# Reading an antibody interface on a Roadblock/LAMTOR2 domain

## The surface under the antibody

The target is a Roadblock/LAMTOR2 domain-containing protein from the Terrabacteria group, and the binder is an antibody Fv, a heavy chain (HC) paired with a light chain (LC). The antibody covers one face of an early helix, parts of the neighbouring strands, and several of the loops that join them. The surface is mixed: many acidic side chains, broken up by greasy patches and a few basic residues. Proteins of this family often act as regulators of small GTPases.

The structures and the effects of mutations described here were all computed from modelled interfaces, and none was measured in an experiment.

Target sequence: MELDEILSNLIENVDGAIGAAVGGLDGLLVEQFPADARVPLSSLVAENANLIRNTVNAYKTVLNLGAVGEMIVQSDKVMSYLRPITGDFFLTLVLEPKGNLGKARLMSNEAVRQLKGTLS

Starting antibody, HC then LC: VH: QVQLVQSGSELKKPGASVKVSCKASEYTFTKYAMNWVKQAPGQGFEWMGWIGSFMEQRTYAQGFTGRFVFSLDTSVSTAYLQISSLKAEDTATYYCANLGQFKHSYWGQGTTVTVSS VL: DVVMTQTPPSLPVNPGEPASISCRSSQSLVDQFGHQQLHWYLQKPGQSPQLLIYKASKRASGVPDRFSGSGSGTDFTLKISWVEAEDVGVYFCSQNLDGRVTFGGGTKLEIK

Computed backbone of the complex, before any changes:
Amino acid sequence: MELDEILSNLIENVDGAIGAAVGGLDGLLVEQFPADARVPLSSLVAENANLIRNTVNAYKTVLNLGAVGEMIVQSDKVMSYLRPITGDFFLTLVLEPKGNLGKARLMSNEAVRQLKGTLS
Amino acid sequence: QVQLVQSGSELKKPGASVKVSCKASEYTFTKYAMNWVKQAPGQGFEWMGWIGSFMEQRTYAQGFTGRFVFSLDTSVSTAYLQISSLKAEDTATYYCANLGQFKHSYWGQGTTVTVSS
Amino acid sequence: DVVMTQTPPSLPVNPGEPASISCRSSQSLVDQFGHQQLHWYLQKPGQSPQLLIYKASKRASGVPDRFSGSGSGTDFTLKISWVEAEDVGVYFCSQNLDGRVTFGGGTKLEIK
């Protein structure tokens, strides 16, 4: 299954989801869906890569508190749900502020499983 | 499955205004931009632009930046195209379309606007 | 804007014959992810358009396998391996490389 198909299935199954992307920890946008996303996914991936890299290093290496499983950034206009995929990649799922976080978490488990298979 | 249902065809005089509606019957209305496309009689398609519900962001194609206004009412999942100061050259069938969904595109049935004196 | 040049403008075909339609763009349609942002639509008489082929070569849901797309960069082809009466209509390509859409001029497919 191609990367954009995995992301499409993710956002179609999450109420309030408005875009999704796969990013590298180097800030490279690897894939997005939709192609005409209403949110700035390229810029979000670049910023989120910095957040994930710093947080993962802090928890795992500096503080010895284990692997980071997810991160959530809530603003007044969006909720960003962030998931590490592999050591070099992460998922960004963007929702409207009242989006269904529980469904986002559930559907992202499947998306991450599929992304691991495709990115390896 | 997405369905886009447009308002009925209209006959107008030059200088009048028209407001075409496009109601989405599925929950994908807020995920994808709504595109508007013009098809003049016997002609191909012209993309007019799109509107998104998230921040009501609007993009208008060249040539559609003046008399053409896109709007939304998210409470009833409806997009609107308003054309003011109608001219004979506005005679066309206007489509709303969701062009961003994977493996699919969804088009309204079209609304024919006829401008004649 | 990206200009889409489509040939031929008219294509009369006997039932059961193959058909081929060409679409050329004024610039490469390969996006930053390597996807070919070229799509093919059919508008049957009296109907709204329907998607046939997306990303140059992939069939949309429900489209028969006698429809195929090929090409890359700026040069694209839609093929029908055998034409049926239900295939009558206007075929057109489109691009949406940067979220701004342009269309080819269309090819009217008719049964002889």

Numbering simply counts along each chain as shown, so it will not match standard antibody schemes.

In the starting model, HC Tyr32 and Phe102 sat near the target's Phe33, with Phe102 also lying along the helix at Asp4, Glu5 and Ser8. HC Phe54 filled a greasy area around the target's Ile18, Val39 and Val78. On the other side, LC Phe33 covered the target strand from Leu29 to Gln32, while LC Lys55 and Lys58 paired with acidic residues at the start of the target. Each mutant below is compared with the parent sequence, meaning the best-ranked design up to that point.

## HC CDR3 along the helix

The first mutant carried HC Gln101Leu, in the third heavy-chain loop. It ranked worse than the parent sequence, which was therefore kept. Gln101 had made only slight contact with the target's Glu12 and Phe33, and Leu101 kept only a slight touch on Glu12. Nearby, HC Tyr32 lost its packing against the target's Glu12 and Pro34. Leucine cannot hydrogen-bond through its side chain, which probably suits a position beside a glutamate poorly.

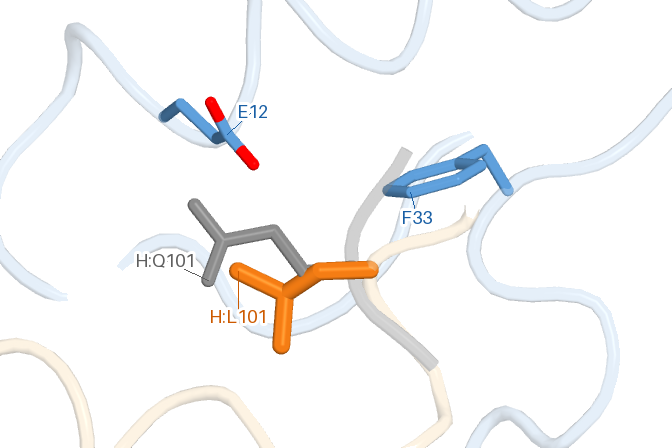
HC Gln101Leu, with the old side chain in gray, the new one in orange, and the target's Glu12 and Phe33 in blue. Here and below, any dashes link polar atoms that lie close in one sampled model; some don't hold up in repeat predictions, and the text doesn't count them.

Next door, HC Phe102Leu replaced an aromatic side chain with a smaller one that is still greasy. This mutant ranked better and became the new parent sequence. Leu102 rested on the same four target residues as Phe102 had: Asp4, Glu5, Ser8 and Phe33. The only listed loss was elsewhere, where HC Phe54 gave up its contact with the target's Lys77. The contacts therefore show that leucine can replace phenylalanine here, but they do not explain why it was predicted to do better.

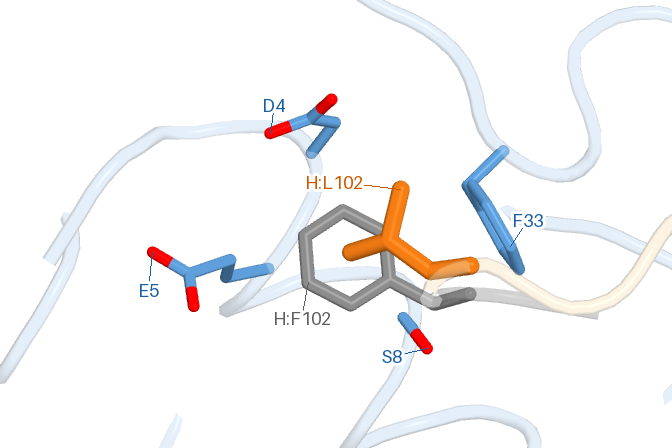
HC Phe102Leu beside the target's Asp4, Glu5, Ser8 and Phe33.

## LC CDR1, LC CDR2 and the heavy-chain loops opposite

LC Gln36His changed a residue in the first light-chain loop. Predicted affinity was essentially unchanged, and the parent sequence stayed in place. Neither glutamine nor histidine held a lasting contact with the target, so a neutral result is what one would expect from a position facing away from the interface's main contacts.

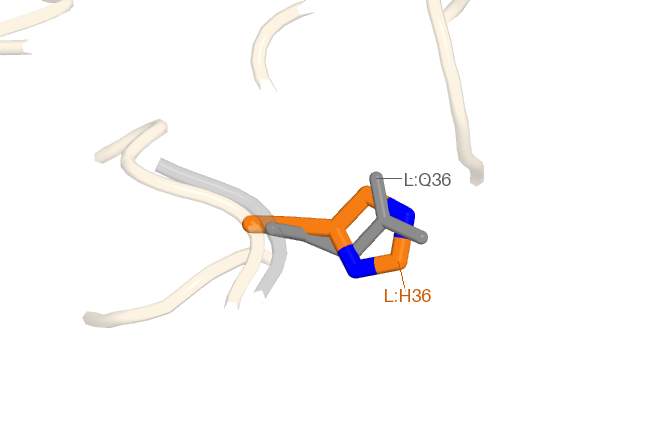
LC Gln36His, with no target residue close enough to be drawn.

A triple mutant then combined HC Tyr32Asn + Phe54Tyr + Met55Glu, across the first two heavy-chain loops. A large loss of binding was predicted, and the mutations were dropped. In the parent sequence, Tyr32 hydrogen-bonded to the target's Glu12 and packed against Glu12, Phe33 and Pro34. Phe54 sat on Ile18, Val39 and Val78, and Met55 lay against Lys77. The model found no reliable placement for the mutant, so its new contacts cannot be read. Asn32 is smaller and lacks an aromatic ring, which may have cost packing, but the three mutations cannot be separated.

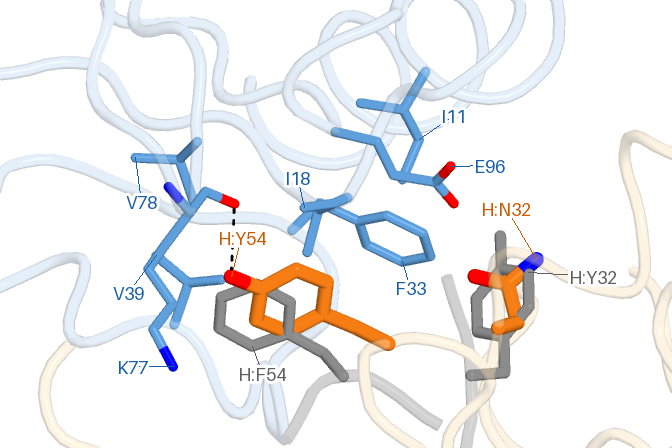
HC Phe54Tyr and Tyr32Asn, with the target's Ile11, Ile18, Phe33, Val39, Lys77, Val78 and Glu96.

Back on the light chain, LC Phe33Asn + Lys58Asn altered one residue in each of the first two loops. The pair was predicted to diminish binding, and the parent sequence was retained. Phe33 had covered the target's Leu29, Val30, Glu31 and Gln32, whereas Asn33 reached only Glu31. Lys58 had formed a salt bridge with the target's Glu2, and Asn58 made no lasting contact. Losing a large greasy surface and a charge pair plausibly hurt together, though their shares are unknown.

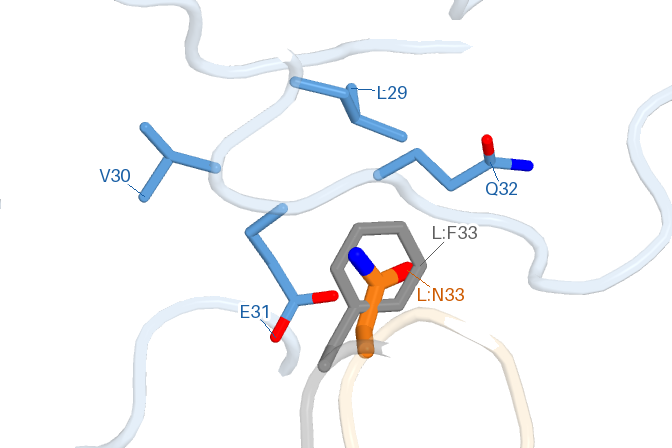
LC Phe33Asn over the target's Leu29, Val30, Glu31 and Gln32.

LC His35Arg put a longer, positively charged side chain among acidic neighbours. It nevertheless ranked worse, and histidine stayed. His35 had packed against the target's Asp4 and Glu31 and hydrogen-bonded to Glu31. Arg35 kept its contact with Asp4 and formed salt bridges with both acids. On paper that looks like an improvement, so the contacts do not explain the predicted loss.

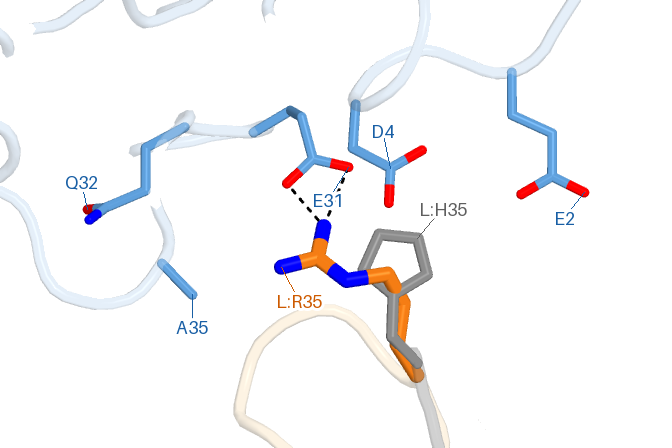
LC His35Arg near the target's Glu2, Asp4, Glu31, Gln32 and Ala35.

The double mutant HC Tyr32Glu + Ala33Arg returned to the first heavy-chain loop. It ranked far worse and was not carried forward. Tyr32's contacts with the target's Glu12, Phe33 and Pro34 disappeared, leaving Glu32 with a faint touch on Arg38. Arg33, by contrast, gained a salt bridge to the target's Asp36 and a hydrogen bond to that residue's backbone. Around them, HC Thr30 exchanged a hydrogen bond to Glu96 for one from its own backbone to Arg38, HC Ser53 also hydrogen-bonded to Arg38, and HC Trp50 and Gln57 stopped packing against Arg38. A likely contributor is the negative charge introduced at position 32, close to the target's Glu12, but the effect belongs to the pair.

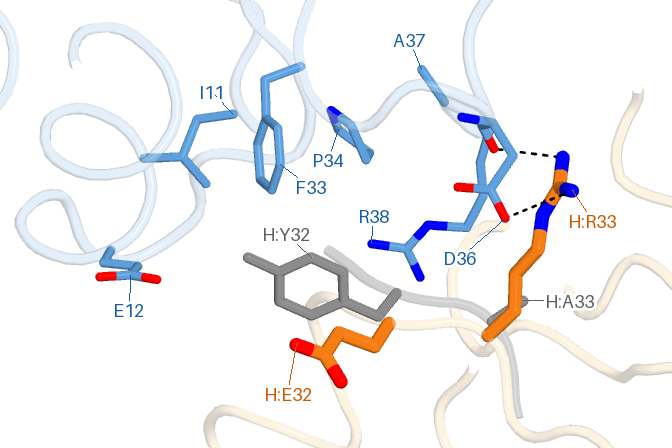
HC Tyr32Glu and Ala33Arg, with the target's Ile11, Glu12, Phe33, Pro34, Asp36, Ala37 and Arg38.

HC Ala33Thr + Leu102Ile + LC His35Ser spread three mutations over both chains. The predicted effect was strongly negative, and the parent sequence stood. Before the change, Ala33 only grazed the target's Arg38, Leu102 lay on Asp4, Glu5, Ser8 and Phe33, and His35 contacted Asp4 and Glu31. No trustworthy arrangement emerged for the mutant, so the contacts cannot say which substitution did the damage.

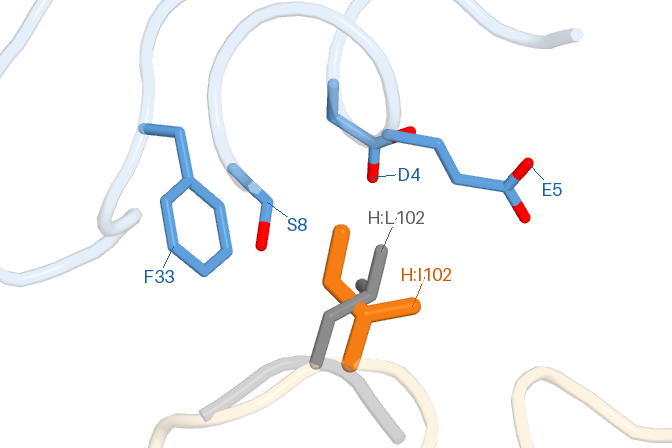
HC Leu102Ile beside the target's Asp4, Glu5, Ser8 and Phe33.

LC Lys55Tyr tested a neutral aromatic residue in the second light-chain loop. It ranked worse, so lysine remained. Lys55 had formed salt bridges with the target's Glu2 and Asp4, while Tyr55 managed only a hydrogen bond to Asp4. HC Tyr27 gained packing and hydrogen bonds at the target's Glu12, but HC Thr30 lost its hydrogen bond to Glu96 and HC Met55 its contact with Lys77. The simplest inference is that a positive charge suits this acidic corner better than a neutral ring.

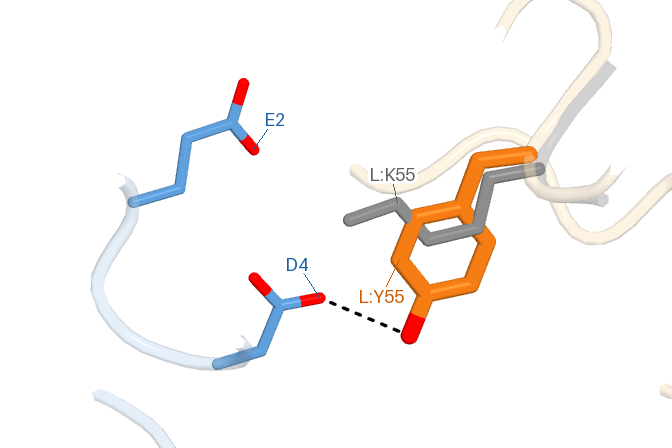
LC Lys55Tyr near the target's Glu2 and Asp4.

## HC CDR3 and its surroundings

The next mutant combined HC Arg58Leu + Gln101Met + LC Gln37Met. It was predicted to boost binding and became the new parent sequence. The direct contacts hardly moved. Position 58 had no lasting contact before or after, Met101 kept the slight touch on the target's Glu12 and Phe33 that Gln101 had made, and Met37 still only brushed Ala35. HC Met55 even lost its packing against Lys77. The gain is therefore unexplained by the contacts, and it cannot be assigned to any one of the three mutations.

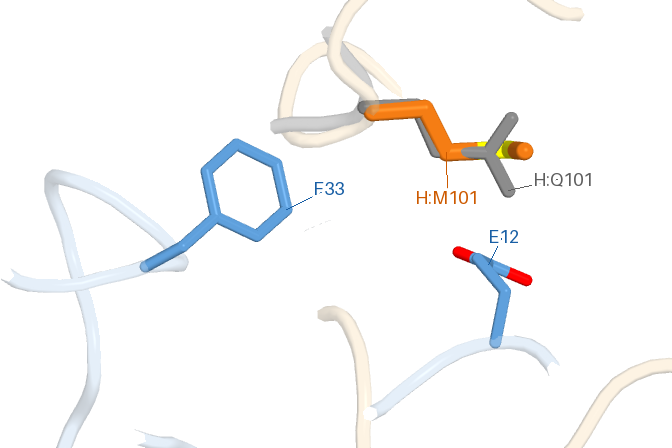
HC Gln101Met beside the target's Glu12 and Phe33.

HC Met101Gln + Leu102Tyr restored the original residue at 101 and placed a polar aromatic one at 102. This mutant ranked far worse and was set aside. Gln101 now hydrogen-bonded to the target's Glu12, but Tyr102 packed only against Phe33, giving up Leu102's contacts with Asp4, Glu5 and Ser8. HC Thr30 also lost its hydrogen bond to Glu96, and HC Tyr32 its packing against Glu12. The lost coverage of the helix probably mattered, although the two mutations were not tested apart.

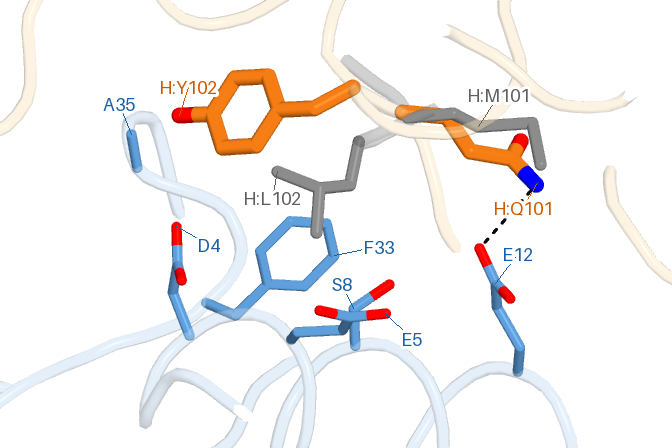
HC Leu102Tyr and Met101Gln, with the target's Asp4, Glu5, Ser8, Glu12, Phe33 and Ala35.

## HC CDR1, HC CDR2 and LC CDR1 revisited

HC Lys31Glu + Gln57Tyr reversed a charge in the first heavy-chain loop and added a ring in the second. Together they were expected to reduce affinity severely, and neither was kept. Lys31 had hydrogen-bonded to the backbone of the target's Ile11 and Val14 while packing against Ile11 and Ala17. Glu31 held on to Ile11 alone, with its own backbone hydrogen-bonding to Arg38. Tyr57 still packed against Arg38 but lost Gln57's hydrogen bond to that residue's backbone. Fewer polar links to the target's backbone may account for part of the drop.

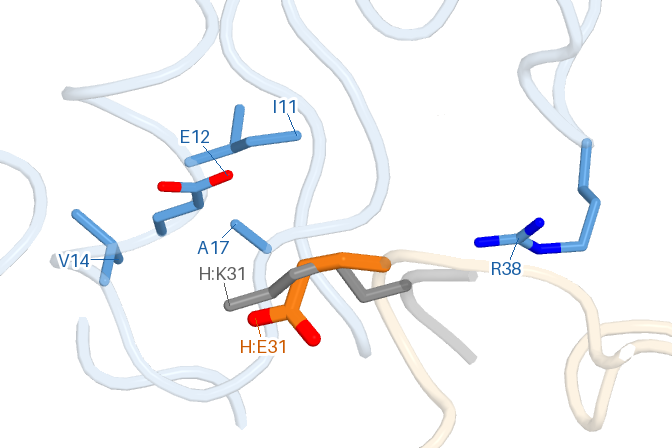
HC Lys31Glu near the target's Ile11, Glu12, Val14, Ala17 and Arg38.

HC Phe54Thr + LC Phe33Trp changed a key aromatic residue on each chain. The pair ranked far worse, leaving the parent sequence unchanged. Thr54 kept contact with the target's Ile18 and gained a hydrogen bond to Arg38, but no longer reached Val39 or Val78. Trp33 still covered Leu29, Glu31 and Gln32, and hydrogen-bonded to the backbone of Val30. Nearby, LC His35 lost its packing against Glu31. Threonine is much smaller than phenylalanine, so lost greasy contact at position 54 is a reasonable suspect, though tryptophan's share is unknown.

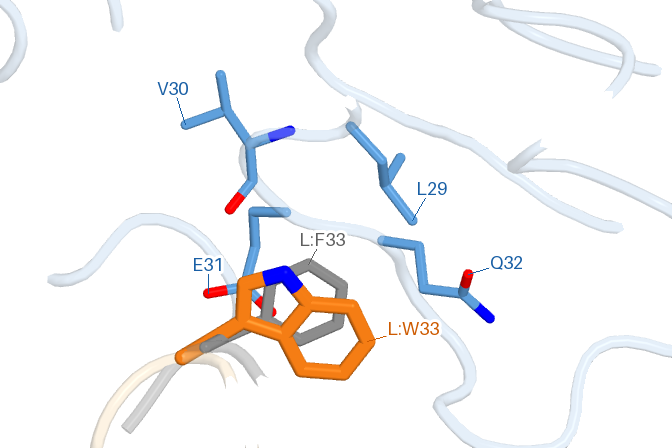
LC Phe33Trp over the target's Leu29, Val30, Glu31 and Gln32.

## The tip of HC CDR3

HC Gly100Ser + His104Lys changed two residues flanking the stretch that lies on the helix. The mutant ranked better and replaced the parent sequence. Gly100 had only skimmed the target's Phe33 and Pro34, whereas Ser100 hydrogen-bonded to Asp36. Position 104 had no lasting contact with either residue, and LC His35 lost its packing against Asp4. The new hydrogen bond may have helped, but Lys104 cannot be excluded as a contributor.

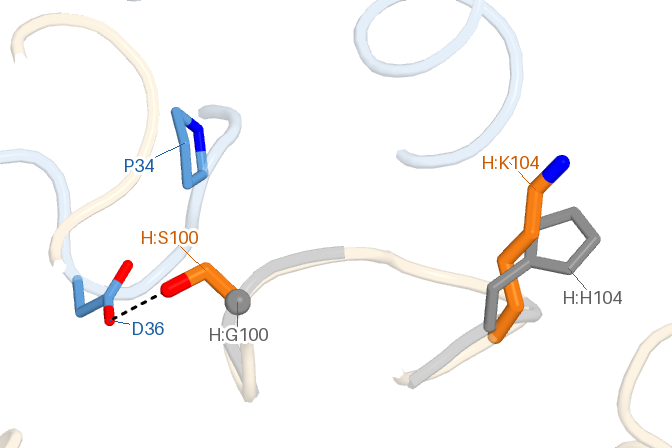
HC Gly100Ser and His104Lys, with the target's Pro34 and Asp36.

This was the best design overall, and it ranked far better than the starting antibody. It carries Arg58Leu, Gly100Ser, Gln101Met, Phe102Leu and His104Lys in HC, and Gln37Met in LC. The model placed its interface with confidence, but whether it really binds is unknown.

Final antibody, HC then LC: VH: QVQLVQSGSELKKPGASVKVSCKASEYTFTKYAMNWVKQAPGQGFEWMGWIGSFMEQLTYAQGFTGRFVFSLDTSVSTAYLQISSLKAEDTATYYCANLSMLKKSYWGQGTTVTVSS VL: DVVMTQTPPSLPVNPGEPASISCRSSQSLVDQFGHQMLHWYLQKPGQSPQLLIYKASKRASGVPDRFSGSGSGTDFTLKISWVEAEDVGVYFCSQNLDGRVTFGGGTKLEIK

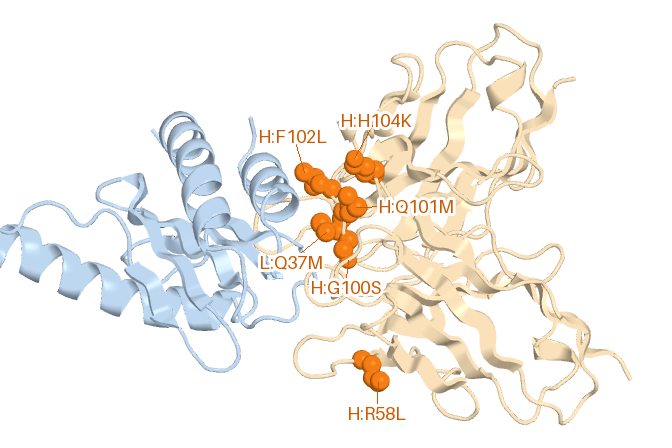
The whole final complex, with the target in pale blue, the binder in pale orange, and side chains that differ from the start as orange spheres.

## What this target wants from a binder

The predictions favor a greasy side chain at HC 102, lying along the target's Asp4, Glu5, Ser8 and Phe33. Leucine ranked above phenylalanine there, while isoleucine and tyrosine appeared only in combinations that ranked far worse. They also favor phenylalanine at HC 54 over the target's Ile18, Val39 and Val78, and at LC 33 over the strand from Leu29 to Gln32. Every replacement tried at either position belonged to a losing combination, so the evidence is consistent but not isolated.

Around these greasy contacts, the acidic residues call for positive or hydrogen-bonding partners. Lysine at LC 55 has the clearest support, because tyrosine alone ranked worse. Lysines at LC 58 and HC 31 and tyrosine at HC 32 look worth keeping, with less certainty, since their replacements were always tested in company. HC Lys103, paired with the target's Glu5, was never varied. Serine at HC 100 is a promising partner for Asp36.

More charge is not automatically better. Arginine at LC 35 gained salt bridges and still ranked worse than histidine, and arginine at HC 33 came with a large predicted loss despite its own salt bridge. What the predictions advise against most is putting glutamate at HC 31 or 32, trimming the aromatic residues at HC 54 and LC 33, and judging a mutation by its new contacts alone.